The target is TsaE, a tRNA threonylcarbamoyladenosine biosynthesis protein from Alphaproteobacteria.

Target sequence: MMLENLAATEALAARLAALARPGDAILLSGELGAGKSAFARAFLRAAAGDPALEVPSPTFTLVQSYALPGGGQVHHLDLYRLGDASELAELGFEELAQDIMLIEWPERMDETPPGALRLQLSILDDDRREARLDGWEGRL

Starting nanobody: EVQLVESGGGVVQPGGSLRLSCVASRIPVSRLAVAWYRQTPGNQRDWLATIFSGGNINYADSVKGRFTVSRDNAKNTVYLQMNSLRPEDTALYYCRDMFDGYWGQGTLVTVSS

Folding the sequences together gives this model.
């Protein structure tokens, strides 16, 4: 799908946040400048119900977690610095996977969560982006 | 159902070079995000690099400066150019579409003196 501008990226993120349920994962990939940070911020703000939520990058911490209004959590993972799959186990990945996960750098995973939504953002021009989505058939 | 097939592996001496090929079928490679991985026995596959549909490339720190990814859309192929090879680069090498969980047979690279 085409995203006309930043607001369209943010609207897609909010829509996907509304569809996400405990046990779901979104695997977010894309080139630098494709809008991944804007997507992640809008997703987490929508999921947490807090438009002013600060969303620091979890590049060094690997995981940042946020409370949902009705209970439960959403976890923001950035796997760029992941050494190997044993580090996922040490983070308690199996328990994180019971909640909603937004995962950046899914390339670092040998095996990805079953039924995850795969989202790729690509640059079309200065203002426009392309979103490719695979998964969550029938929910979108 | 994108199929990606790896080839070009072989035996080289330390300091040598080798170019691997990843040939796509059924979908133009220019529409894919293609990632290269390698695997040593007893370990999970390590990510090396990804070329995105727009042509930008992300590299793992471990291979940056020694490995280069390129794409030839006319041949529907992504290449991995490996230079300054070391014995620790010995592995089975794979390419994968980021939207597909499929792993091919891989192509073996052996670096030995």
């Amino acid at each position: 799908m085409m995203l006309e501008n930043l607001a369209a990226t943010e609207a897609l993120a909010a829509r996907l946040a509304a569809l996400a349920r405990p046990g779901d994962a979104i695997l977010l990939s894309g080139e630098l400048g494709a809008g991944k940070s804007a997507f992640a911020r809008a997703f987490l703000r929508a999921a947490a119900g807090d438009p002013a939520l600060e969303v620091p990058s979890p590049t060094f911490t690997l995981v940042q977690s946020y409370a949902l209004p009705g209970g439960g959590q959403v976890h923001h993972l950035d796997l760029y610095r992941l050494g190997d799959a044993s580090e996922l186990a040490e983070l308690g990945f199996e328990e994180l996977a019971q909640d909603i996960m937004l995962i950046e750098w899914p390339e670092r995973m040998d095996e990805t969560p079953p039924g995850a939504l795969r989202l790729q953002l690509s640059i079309l021009d200065d203002d426009r982006r392309e979103a490719r989505l695979d998964g969550w058939e029938g929910r979108l | 159902e994108v199929q990606l097939v790896e080839s070009g592996g072989g035996v080289v001496q330390p300091g040598g070079s080798l170019r691997l090929s990843c040939v796509a079928s059924r979908i133009p490679v220019s529409r894919l995000a293609v990632a290269w991985y390698r695997q040593t026995p007893g370990n999970q596959r390590d990510w090396l690099a990804t070329i995105f549909s727009g042509g930008n490339i992300n590299y793992a720190d471990s291979v940056k400066g020694r490995f280069t990814v390129s794409r030839d859309n006319a041949k529907n192929t992504v290449y991995l150019q490996m230079n300054s090879l070391r014995p620790e680069d010995t592995a089975l090498y794979y390419c994968r579409d980021m939207f597909d969980g499929y792993w091919g047979q891989g192509t073996l690279v052996t670096v030995s003196s």

All structures and binding changes described here are computed predictions, not measurements.

## Round 1: A33→L

In the binder's CDR1, A33→L decreases predicted affinity. The alanine only grazes target Q120, and the leucine variant cannot be placed reliably, perhaps because a larger hydrophobic group suits this polar spot poorly. The starting design remains the template, the best design so far.

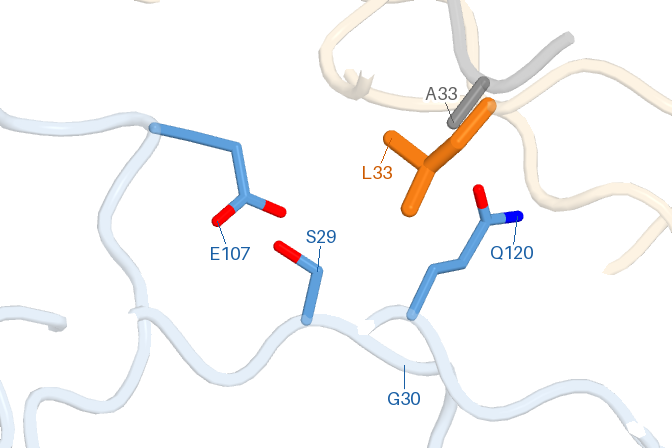
Binder A33→L beside target S29, G30, E107 and Q120, with the old side chain gray, the new one orange and target residues blue. The close-ups each come from a single predicted structure, whose polar contacts are dashed; some don't hold up in repeat predictions, and the text doesn't count them.

## Round 2: T50→K

What T50→K produces is much weaker predicted binding. This CDR2 threonine lightly touches target E107, so lysine might seem to offer a salt bridge, but no dependable complex emerges. Its long side chain may simply not fit. The template keeps T50.

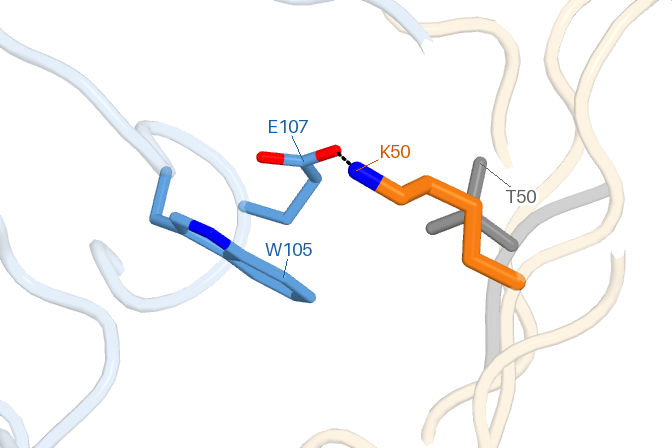
Binder T50→K beside target W105 and E107.

## Round 3: M98→K/F99→N

With M98→K/F99→N, modelled binding comes out far weaker than for the template. In CDR3, M98 rests against target E107, while F99 lies across target Q120, R132, L133 and D134. The variant has no convincing placement and is dropped. Lost hydrophobic packing is a plausible cause, though neither edit can be singled out.

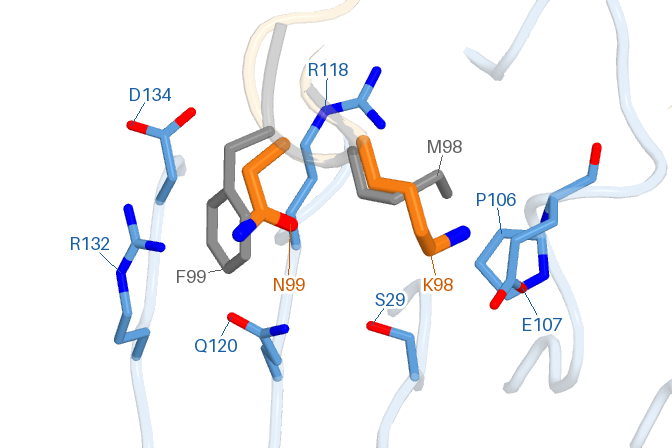
Binder M98→K/F99→N overlaid on the template's pose, near target E107, R118, Q120, R132 and D134.

## Round 4: R31→K/F99→D

The R31→K/F99→D pair sharply decreases predicted affinity and is discarded. Binder R31, in CDR1, only brushes target R132, whereas binder F99 packs broadly. There is no trustworthy pose to inspect, but trading that ring for a short acid looks like the more disruptive edit.

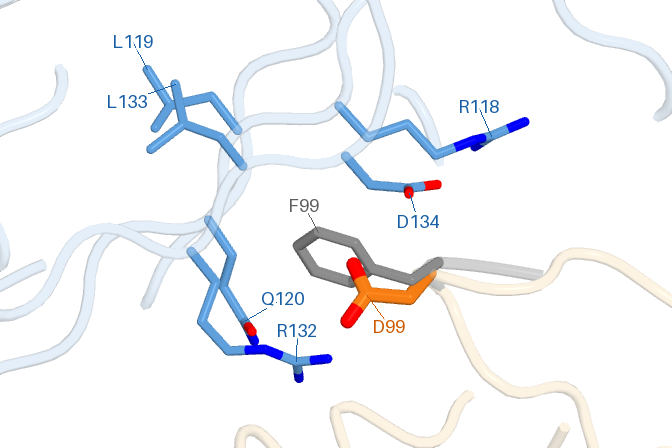
Binder F99→D overlaid on the template's pose, near target R118, Q120, R132 and D134.

## Round 5: T50→S

The result of T50→S is weaker predicted binding, with an uncertain pose. Serine keeps a hydroxyl that could face target E107 but loses threonine's methyl group. Since lysine also fares badly, threonine's compact, branched shape may be what matters, and it stays.

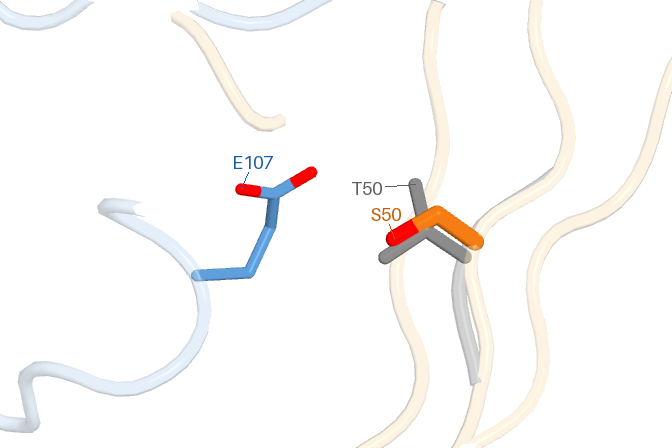
Binder T50→S beside target E107.

## Round 6: R31→K

With R31→K alone, computed binding is about equal to the template's. Both basic side chains make only marginal contact with target R132. This points to F99→D as the likely problem in round 4. The template retains R31.

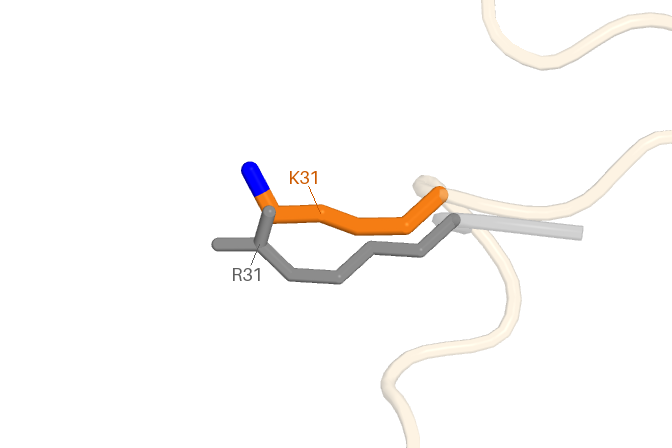
Binder R31→K, with no target residue near enough to draw.

## Round 7: F99→Y

The F99→Y edit greatly decreases predicted affinity and is not kept. Tyrosine adds just a hydroxyl to the ring lying against target Q120, R132, L133 and D134, yet the binder no longer settles into a credible pose. The site may lack room or a hydrogen-bond partner for that group.

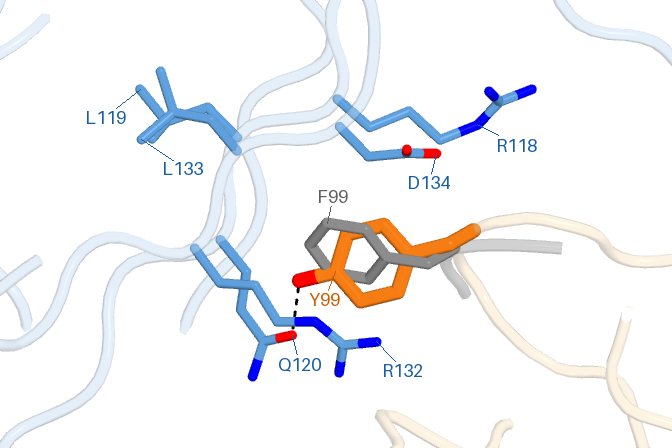
Binder F99→Y among target R118, L119, Q120, R132, L133 and D134.

## Round 8: F52→A/F99→Y

Together, F52→A/F99→Y produce weaker modelled binding, so the template stands. Alanine removes the CDR2 ring that covers target G30 and E31, while tyrosine again adds its hydroxyl in CDR3. The loss is smaller than with F99→Y alone, and without a reliable pose the contacts cannot say why.

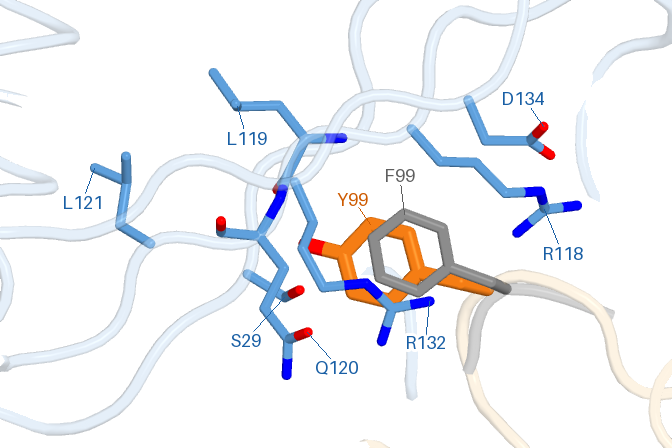
Binder F99→Y overlaid on the template's pose, near target S29, L119, Q120 and R132.

## Round 9: F52→Y

With F52→Y, predicted binding comes out stronger than for the template. The ring still covers target G30 and E31, and the residue now hydrogen-bonds to target E107. Binder R45 also gains packing against target D110. Here the added hydroxyl has an acidic partner within reach, which probably explains the contrast with position 99. Y52 joins the template.

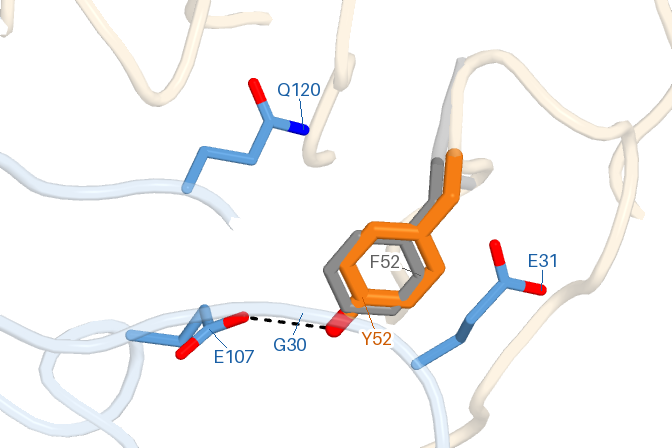
Binder F52→Y beside target G30, E31, E107 and Q120.

## Round 10: L32→F/R96→F

Introducing L32→F/R96→F lowers predicted affinity steeply. Binder L32 skims target R132, and binder R96 skims target M109 and D110. With two phenylalanines, the placement becomes doubtful. Added bulk or the loss of positive charge near an aspartate could be responsible, and neither edit is carried forward.

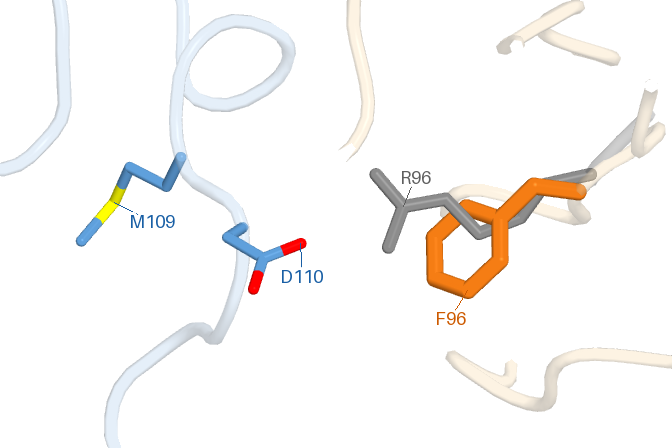
Binder R96→F beside target M109 and D110.

## Round 11: F99→W

What F99→W yields is far weaker computed binding. The template's phenylalanine sits against target R132, L133 and D134, while tryptophan gives no well-defined complex. Both larger aromatics have now fared badly, suggesting a snug site, and F99 stays.

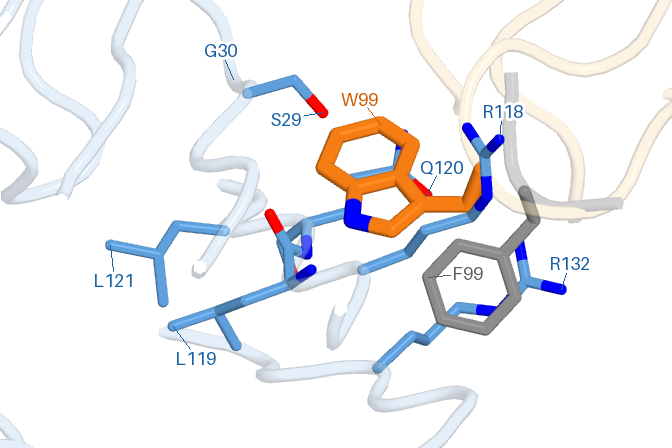
Binder F99→W overlaid on the template's pose, near target S29, R118, L119, Q120 and R132.

## Round 12: M98→I

With M98→I, modelled binding is stronger, and this becomes the template. Either side chain packs against target E107, so the contact changes lie elsewhere. Binder T50 gains a hydrogen bond to target E107, and binder Q44 gains one to the backbone of target A85. Binder F99 trades target R132 for S29, while binder Q44 and R45 lose packing against target D110. A stiffer, β-branched residue may help by reseating CDR3.

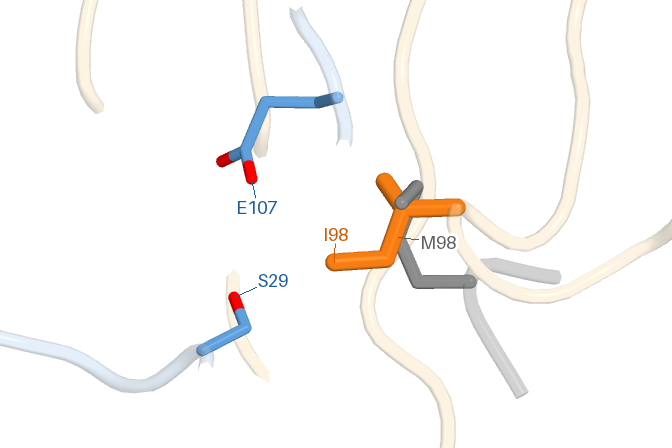
Binder M98→I beside target S29 and E107.

## Round 13: A33→D/I98→V

The A33→D/I98→V pair greatly increases predicted affinity, and both edits enter the template. Binder D33 packs against target Q120, which alanine hardly reached, and binder V98 stays against target E107. The backbone of binder G54 gains a hydrogen bond to target E31. Binder F99 leaves target S29 and gains packing on target R132 and L133, while binder T50 loses its bond to target E107. Aspartate may suit these polar surroundings better than leucine, but the two edits' contributions cannot be separated.

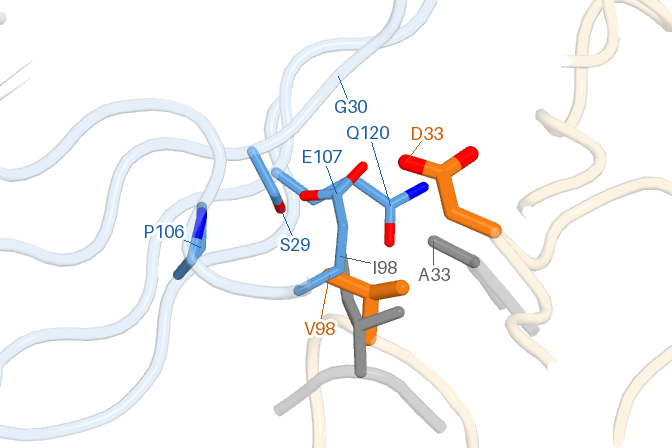
Binder A33→D/I98→V among target S29, G30, P106, E107 and Q120.

## Round 14: Y52→K/F99→M

The effect of Y52→K/F99→M is much weaker predicted binding, and the pose shifts. Binder Y52 contacts target G30, E31, W105 and E107, whereas lysine finds no stable partner. Binder M99 retains only target L133 from phenylalanine's broad patch. Hydrogen bonds from binder G54 and N56 to target E31 also disappear. Both rings may help hold the binder's orientation, and the template keeps them.

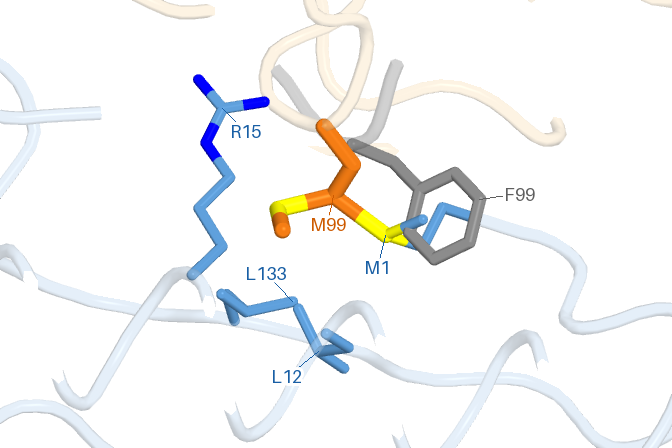
Binder F99→M with the template overlaid on the variant's pose, near target M1, L12, R15 and L133.

## Round 15: D33→A/N58→Y

With D33→A/N58→Y, computed binding falls far below the template's, so both are dropped. Binder Y58 packs against target W105, which asparagine only grazed, but binder A33 again scarcely reaches target Q120. Binder R31, S53 and R96 lose hydrogen bonds to target Q120, S122 and D110, respectively. This fits a useful role for the aspartate, although the bulky tyrosine could also be responsible.

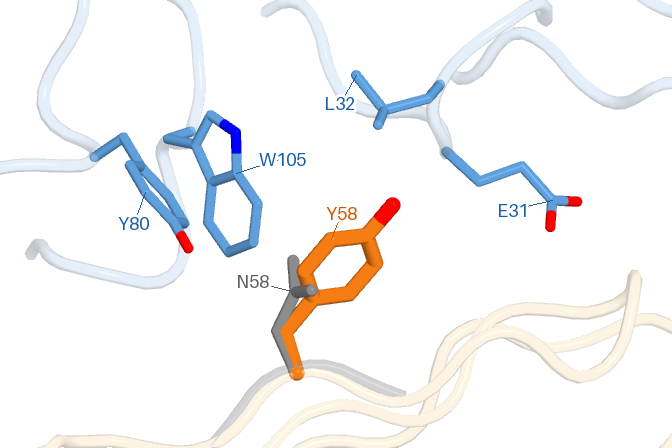
Binder N58→Y beside target E31, L32, Y80 and W105.

## Round 16: S53→W

In CDR2, S53→W decreases predicted affinity. Serine's hydrogen bond to target S122 gives way to packing across target Q120, L121, S122, E130 and R132, and binder R31 and D33 gain hydrogen bonds. However, binder R31 loses its salt bridge with target E130, and binder G54 its bond to target E31. The extra surface apparently does not repay those polar contacts, so S53 stays.

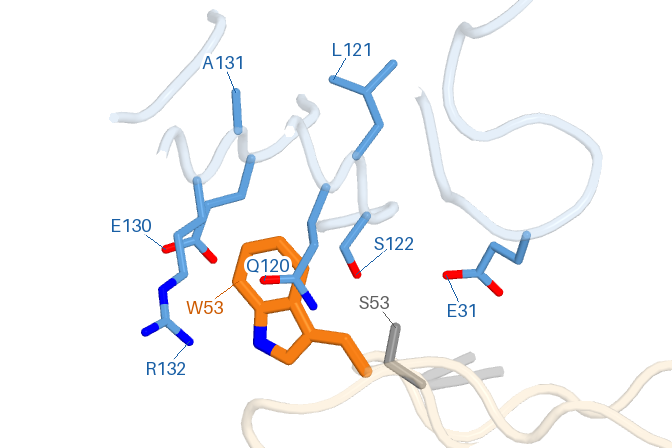
Binder S53→W among target E31, Q120, S122, E130 and R132.

## Round 17: D97→G

What D97→G produces is essentially unaltered predicted binding. Glycine gives up CDR3's salt bridge with target R132. Among other changes, binder R31 trades its salt bridge with target E130 for packing on R132, binder D33 bonds to target S29, and binder T50 replaces Y52 in bonding to target E107. These shifts may offset one another. The template keeps D97.

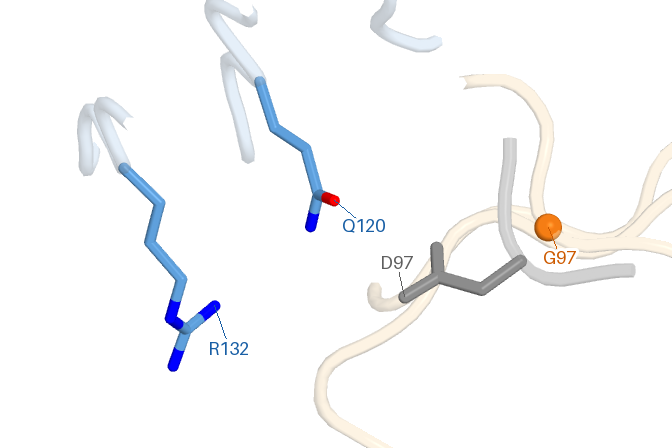
Binder D97→G beside target Q120 and R132.

## What the predictions favor

The best design carries A33→D/F52→Y/M98→V and is predicted to bind far better than the starting nanobody, with a confidently modelled interface.

Final sequence: EVQLVESGGGVVQPGGSLRLSCVASRIPVSRLDVAWYRQTPGNQRDWLATIYSGGNINYADSVKGRFTVSRDNAKNTVYLQMNSLRPEDTALYYCRDVFDGYWGQGTLVTVSS

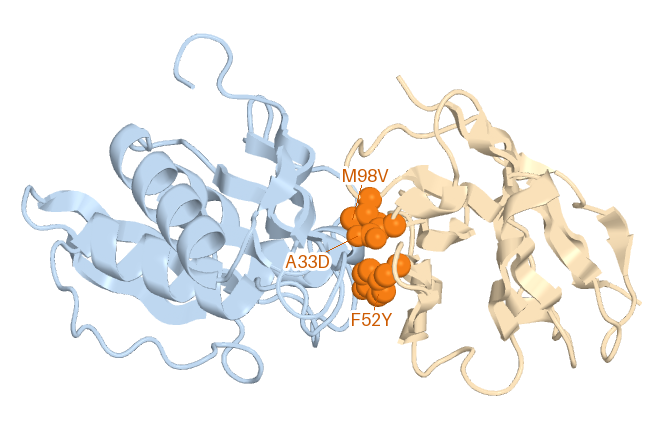
The final complex, with the target pale blue, the binder pale orange and side chains that differ from the start as orange spheres.

The predictions favor two distinct aromatics on the binder. Position 99 wants phenylalanine against the target strands bearing R118 to Q120 and R132 to D134. Position 52 does best with tyrosine, covering the target's G30 and E31 loop while bonding to target E107.

Around them, compact side chains are favored on the binder: threonine at 50, serine at 53 and a β-branched hydrophobic residue at 98, with V98 plus D33 the best combination tried. Binder framework residues Y37, Q44, R45 and W47 add contacts around target E107, R108 and D110, though their preferences are untested. Binder position 31 tolerates lysine, and 97 tolerates glycine.

The predictions argue against replacing binder F99, even with another aromatic, and against leucine at 33, lysine or serine at 50, and tryptophan at 53. On this surface, they favor close fit and well-placed polar groups over added bulk.